Nanobody side chains at a VCBS repeat protein surface

The target, a VCBS repeat-containing protein from the Telluria group, poses a problem of mixed chemistry. Its site spreads across strands and loops, where hydrophobic side chains and exposed backbone lie among glutamates and arginines. A binder has to cover the greasy parts without stranding the polar groups beside them.

Target sequence: MHFPVIGALRIMDKRGEHLLVLTRNADLSPSRPKSPRIEHIDLVAYYYDRREGGWTTTWTIRDSVDCPGLDAAADFFTAAVSFTDLNGDGRAEVTVPYRLFCGGGIEPSTVKVILRDGATKLAIRGESTVRLPGEEPFGGEHRYDKALLQPANATFKRHLDQIWLKVSVDTRR

Starting nanobody: QVQLVESGGGLVQAGGSLRLSCAASGSTFDLNFQGWYRQAPGKQRELVAAIRSNGKTTYADSVKGRFTLSRDNAKNTVYLQMNSLKPEDTAVYYCNVQSDHYYWGQGTQVTVSS

Co-folded model of the target and the binder:
């Protein structure tokens, strides 16, 4: 099943042509007569290799938020999606940052920064840092997938840390 | 995956007390948030009380001074002590646990009669 497309990136590396397709599907609930509430959102990123005669799915990133009785939000940080060759092997690593939110107020969002290098998946996972006028920031706790802490992955970790800094601060006016 | 078991709801007269518990099991390490929401018929869910990983607690204004949240880290269980209950506290109370995903309990009914 193919959810609504909200972004697409065409990528070339030494292994050929690839396509990253970002999708988002929101399920409306009639909890208010004129302003239905979104109580569930699916995010799916599809990564395709160009093959003879078409596109073959290589991997997906799937996530969702279930938020009954409250307001759901979920988005990819499309401008912070990156395409790199950090280990020099000619195959692109693809970094996909996104957020999920379920709450009734100013709670932090869940934030994930996912790197895919073929079958390898490495992530930073945590909360946004919320900044409000006149208050100390709160939230911002995060953790690393265990493999990301290995010395062999230090370059990947530095890249993901930079992306995390770009996307994890939620300044509210 | 996280599984939640809620208990402690029931029928009580105004001015009475109840103690809710929510035990989290499964992949429960690194929980960011544990707490309680409630939903009365025809209304949105609202936050009642929560504790974050740094120990900070938050209470809705309508329950401050009457409700107390506590946590047993060894059991990954939060407790909501509800004192001086009022009819307007009548609702289904839902445990909510957050880590890298949002988890909800099935709800436990609290009914406060006048």
């Amino acid at each position: 099943m193919h959810f609504p497309v909200i972004g697409a990136l065409r990528i070339m590396d030494k292994r050929g042509e690839h396509l990253l397709v970002l999708t988002r599907n929101a399920d409306l609930s009639p909890s208010r007569p004129k302003s239905p509430r979104i109580e569930h959102i699916d995010l799916v990123a599809y990564y395709y290799d160009r093959r003879e005669g078409g596109w073959t799915t290589t991997w997906t990133i799937r996530d969702s938020v279930d938020c009954p009785g409250l307001d759901a939000a979920a988005d990819f940080f499309t401008a912070a999606v990156s395409f790199t060759d950090l280990n020099g092997d000619g195959r692109a690593e693809v970094t996909v940052p996104y957020r999920l939110f379920c709450g009734g107020g100013i709670e932090p969002s869940t934030v994930k920064v996912i790197l895919r290098d073929g079958a390898t998946k490495l992530a930073i996972r945590g909360e946004s840092t919320v900044r409000l006028p006149g208050e100390e920031p709160f939230g911002g706790e995060h953790r690393y997938d265990k493999a990301l802490l290995q010395p062999a992955n230090a370059t990947f970790k530095r890249h993901l840390d930079q992306i995390w800094l770009k996307v994890s601060v939620d300044t509210r006016r | 995956q996280v599984q939640l078991v809620e208990s402690g709801g029931g029928l009580v007269q105004a001015g009475g007390s109840l103690r809710l518990s929510c035990a989290a099991s499964g992949s429960t390490f690194d929980l960011n948030f544990q707490g309680w929401y409630r939903q009365a018929p025809g209304k949105q869910r609202e936050l009642v009380a929560a504790i974050r990983s740094n120990g900070k607690t938050t209470y809705a204004d309508s329950v401050k001074g009457r409700f107390t949240l506590s946590r047993d880290n060894a059991k990954n269980t939060v407790y909501l002590q509800m004192n001086s209950l009022k009819p307007e506290d009548t609702a289904v109370y839902y445990c909510n646990v957050q880590s890298d995903h949002y988890y909800w309990g099935q709800g436990t009914q609290v009914t406060v009669s006048s």

All structures and binding effects here come from computation, not experiment. Numbering is sequential along each chain, not by an antibody scheme. Each mutant is built on and compared with the reference, the best design up to that point.

At the start, binder Y102 in CDR3 lies against target V65, L100, F101, C102 and T110, while framework Y37, R45 and W104 gather around target L70. Binder D30 in CDR1 and R52 in CDR2 form salt bridges with target R143 and E127, respectively.

Y102R leaves the nanobody a weaker predicted binder. Beyond its packing, the tyrosine hydrogen-bonds to target T110 and the backbone of target L100. Arginine touches only target C102, and although binder Q98 picks up a bond to T110, a flexible charged chain seems a poor substitute for a ring on this largely hydrophobic patch.

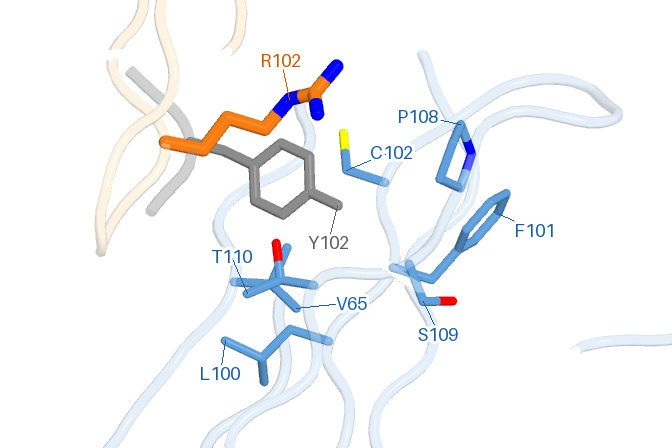
Y102R beside target V65, L100, F101, C102 and T110, with the old side chain gray, the new one orange and target residues blue. Throughout, dashed lines are the polar contacts of just the one model drawn; the discussion ignores those that don't recur across predictions.

From what the model says, D100W with Y102H, both in CDR3, likely diminishes binding greatly. Binder D100 normally bonds through its backbone to target K112, but this mutant has no reliable placement, so its contacts cannot be read. Either the added bulk or the smaller, more polar ring could be responsible.

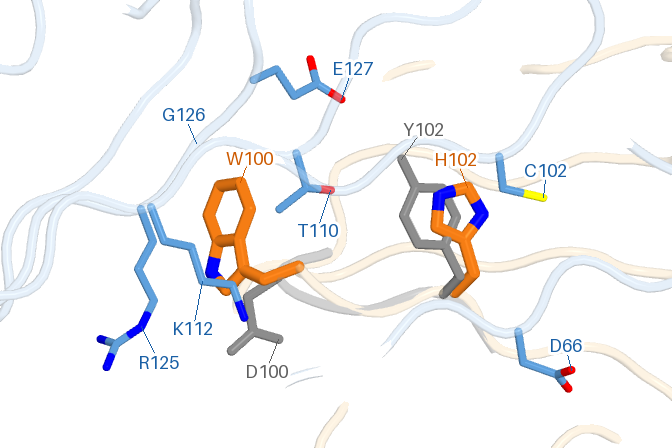
Y102H and D100W with target C102, T110, K112 and R125.

What N32F plus H101V does to computed binding is reduce it. In CDR1, phenylalanine extends the asparagine's contact with target E127 to G126, E141, H142 and R143. In CDR3, valine lacks the histidine's hydrogen bond to the backbone of target S64 and finds no lasting partner.

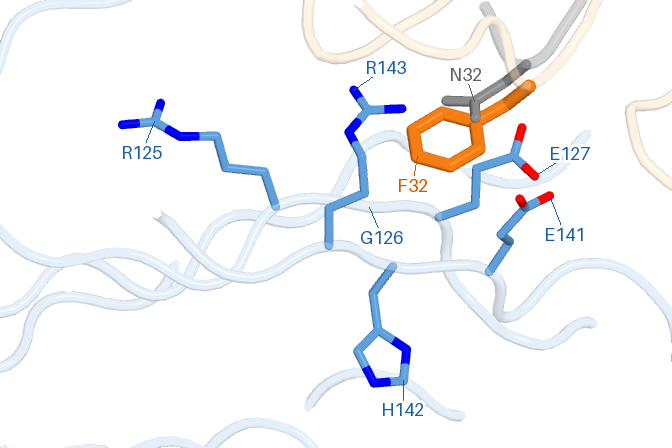
N32F against target G126, E127, E141, H142 and R143.

When introduced together, R52Y and Y102M severely impair predicted binding. The swaps remove both the charge that pairs with target E127 and the ring beside target V65 and L100. The model settles on no dependable complex, and the blame cannot be divided.

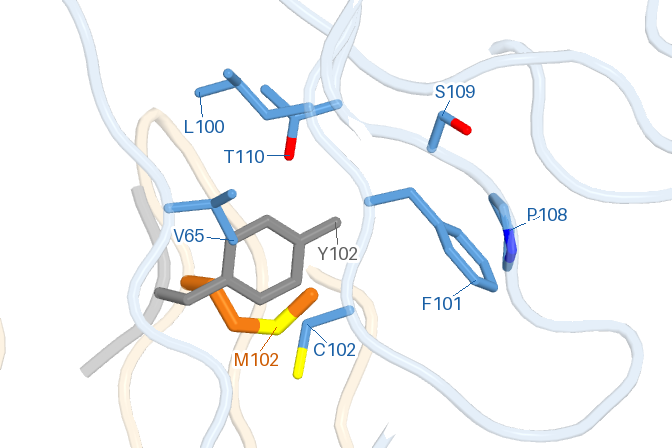
Y102M near target V65, L100, F101, C102 and T110.

N32F alone leaves the nanobody about an equally good binder in the prediction. The ring covers target G126, E127, E141 and R143, yet wider contact with these mostly charged residues brings no clear gain. This points to H101V as the likely cost in the earlier pair. N32F is not kept at this stage.

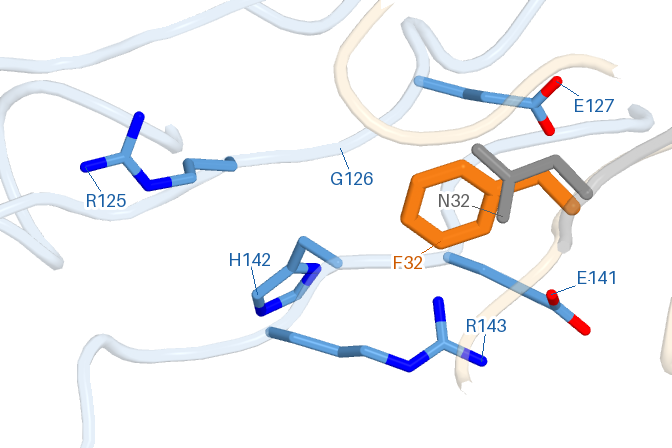
N32F with target G126, E127, E141 and R143.

According to the model, F33R in CDR1 likely has little effect on binding. Phenylalanine has no consistent contact, whereas arginine rests against target E127 without forming a salt bridge. Binder N32, N54 and Q98 gain hydrogen bonds, but S53 loses its bond to target E141 and R52 leaves target P108. These changes may roughly cancel, and the reference stands.

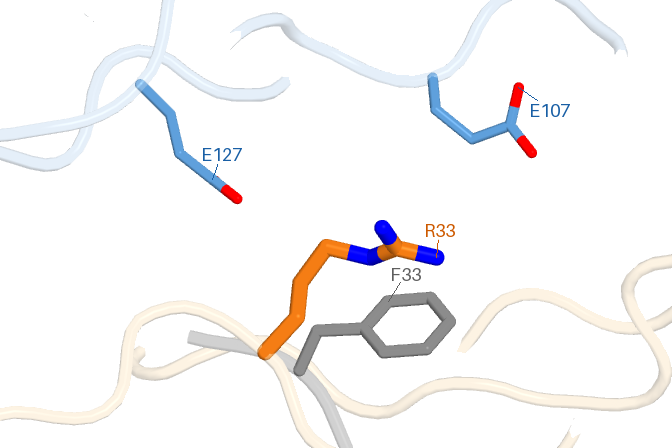
F33R near target E107 and E127.

The predicted effect of R52E with H101V is a sharp reduction in binding. No trustworthy pose emerges. Glutamate would put a negative charge where arginine pairs with target E127, so repulsion is plausible, though the already suspect H101V comes along with it.

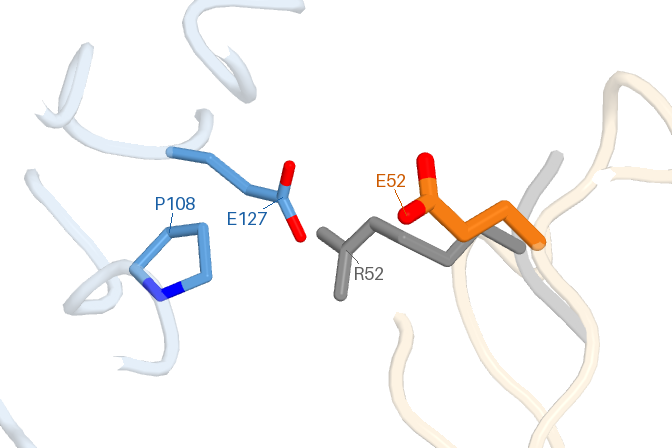
R52E, laid onto the earlier design's pose, beside target P108 and E127.

Introducing Y102K impairs modelled binding to the target. Like arginine, lysine retains only target C102 from the tyrosine's contacts, and binder Q98 again bonds to target T110. Binder W104 also slips off C102. Both single swaps suggest that a long cation cannot reproduce the tyrosine's packing and hydrogen bonds.

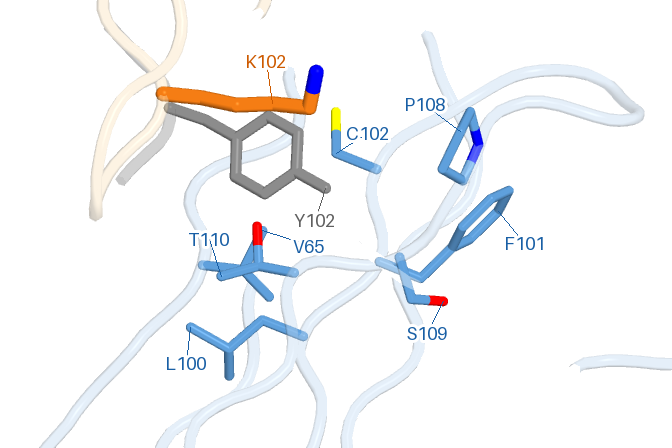
Y102K among target V65, L100, F101, C102 and T110.

S53L with Y102F leaves a binder that is expected to be weaker. In CDR2, leucine trades the serine's hydrogen bond to target E141 for packing on E141, H142 and R143. Phenylalanine stays on target V65, L100 and C102 but loses F101 and T110, and it has no hydroxyl to bond with.

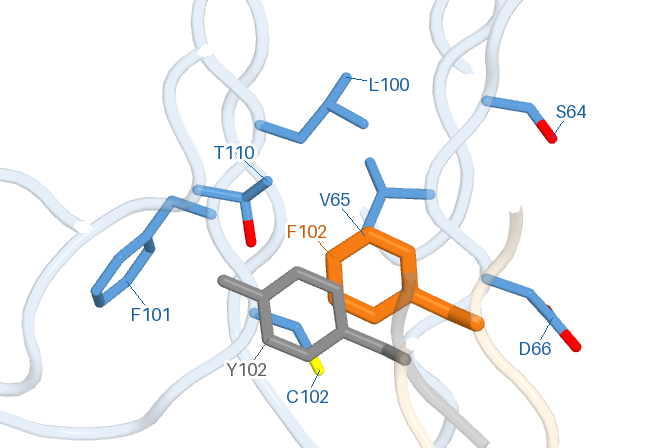
Y102F with target V65, L100, F101, C102 and T110.

From what the model says, S53A with Y102F likely diminishes binding. Alanine only grazes target E141, and phenylalanine, while touching target T110 this time, still lacks the tyrosine's hydrogen bonds. The shared loss of that hydroxyl could explain both Y102F mutants, but each also gives up the hydroxyl of binder S53.

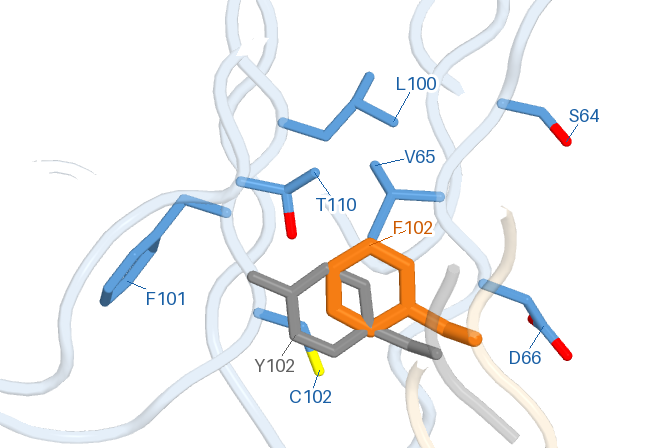
Y102F against target V65, L100, C102 and T110.

What R52N does to predicted binding is reduce it. Asparagine gives up the salt bridge to target E127 and the packing on P108, and merely brushes F138 and G139. Binder S53 and Y102 also lose their bonds to target E141 and T110. The likely trouble is that little replaces these interactions.

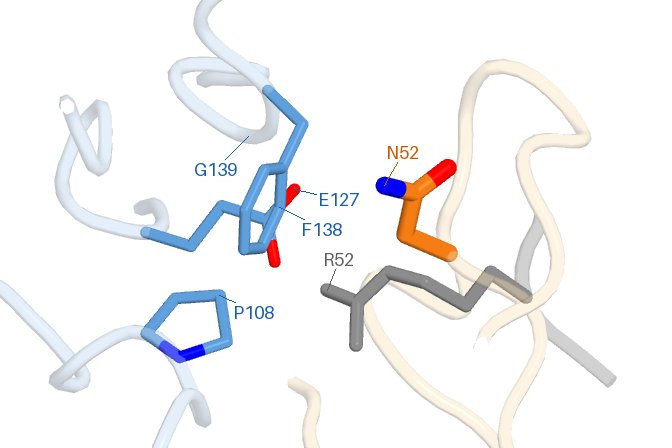
R52N near target P108, E127, F138 and G139.

Introduced as a pair, D100N and Y102T badly impair computed binding, and the binder cannot be placed with confidence. Threonine has a hydroxyl but is probably too short to span the tyrosine's patch. The effect of neutralizing binder D100 cannot be separated from this.

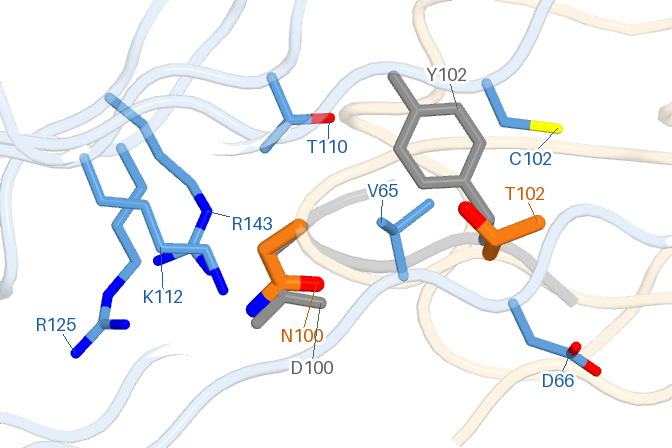
Y102T and D100N with target V65, C102, T110 and K112.

N32F with Q98K leaves the nanobody a stronger predicted binder. Phenylalanine again covers target G126, E127, E141 and R143. In CDR3, glutamine only skims target C102, and lysine has no persistent contact at all. Since N32F alone is about neutral, Q98K appears to help, at least in this pairing, though the contacts do not show how. This mutant becomes the reference.

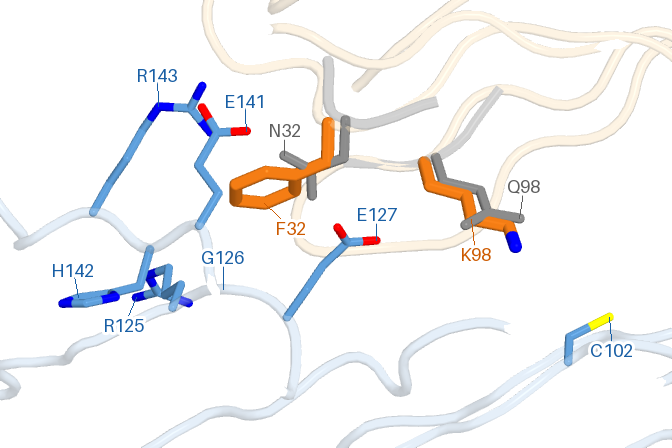
N32F and Q98K with target C102, G126, E127, E141 and R143.

The model indicates that R52S with D100Y likely enhances binding. Serine gives up the salt bridge to target E127 but tucks against P108 and F138 and hydrogen-bonds to the backbone of G139. Tyrosine keeps the backbone bond to target K112 and adds packing on R125, a side chain that can lie along an aromatic face.

The pose shifts as well. Binder F29 and Q34 gain hydrogen bonds to target R143 and C102, while binder D30 loses its salt bridge. A small residue at binder position 52 may let CDR2 sit closer, but neither swap is tested alone. Both pass into the reference.

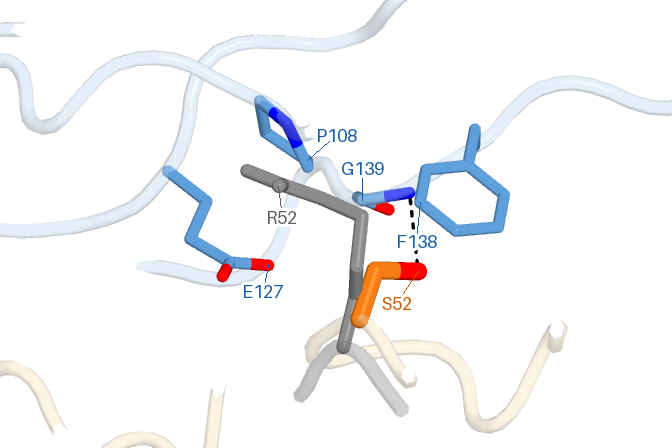
R52S, with the old binder laid onto the new pose, beside target P108, E127, F138 and G139.

What A50V with S52N, both in CDR2, does to modelled binding is reduce it greatly. Alanine lightly touches target E107 and F138, and serine holds the backbone of target G139, but neither replacement keeps a stable contact. The new F29 and Q34 bonds vanish, although the D30 salt bridge returns. Extra bulk at either position may disturb the close fit.

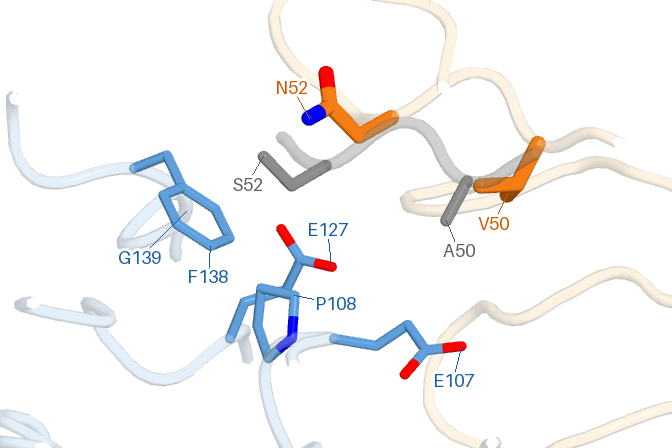
S52N and A50V near target E107, P108, F138 and G139.

When introduced into CDR2, T58L improves predicted binding to the target. Threonine touches target I106 and F138, while leucine touches only F138, perhaps offering that ring a better hydrophobic partner. Binder D30 regains its salt bridge with target R143 and F33 meets target E107, while the F29 and Q34 bonds are lost, so the gain may not be purely local. The swap is kept.

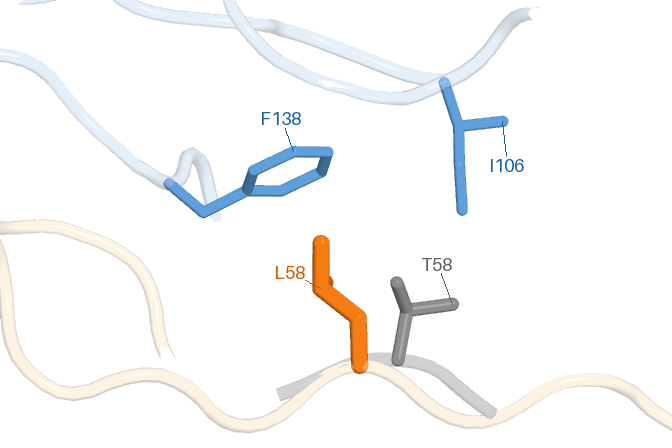
T58L with target I106 and F138.

The best design overall carries N32F, R52S, T58L, Q98K and D100Y. It is predicted to bind far better than the starting nanobody, with a confidently modelled interface.

Final nanobody: QVQLVESGGGLVQAGGSLRLSCAASGSTFDLFFQGWYRQAPGKQRELVAAISSNGKTLYADSVKGRFTLSRDNAKNTVYLQMNSLKPEDTAVYYCNVKSYHYYWGQGTQVTVSS

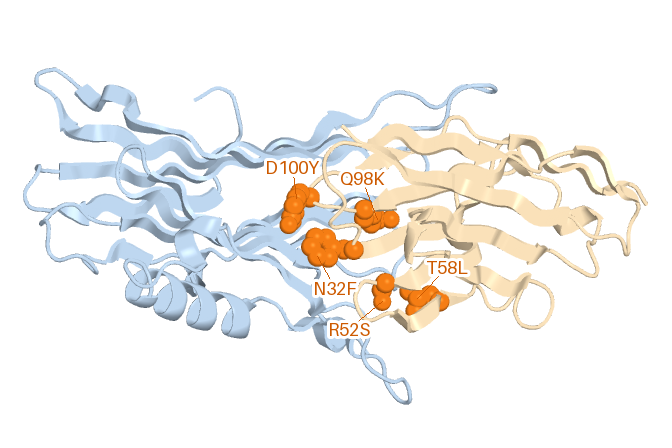
The final complex, with the target pale blue, the binder pale orange and side chains that differ from the start as orange spheres.

The predictions favor tyrosine at binder position 102, with its ring on the patch around target V65 and C102 and hydrogen bonds to L100 and T110. Every mutant that replaces it fares worse. The favored design also keeps binder Y37, R45 and W104 around target L70, though these go untested, and D30 paired with target R143.

In CDR2, the predictions favor small polar residues, with S52, S53 and N54 bonding to the target backbone between P137 and E141, and hydrophobic L58 against target F138. Aromatic F32 and Y100 lie over target E127 and R125, respectively, and K98 has no evident partner. Each of those three, like S52, succeeds only as part of a pair.

The swaps to avoid, on these predictions, are cations at binder position 102 and asparagine at 52. Glutamate or tyrosine at 52, valine at 50 or 101, and loss of the S53 hydroxyl are also suspect, though each is seen only alongside another swap.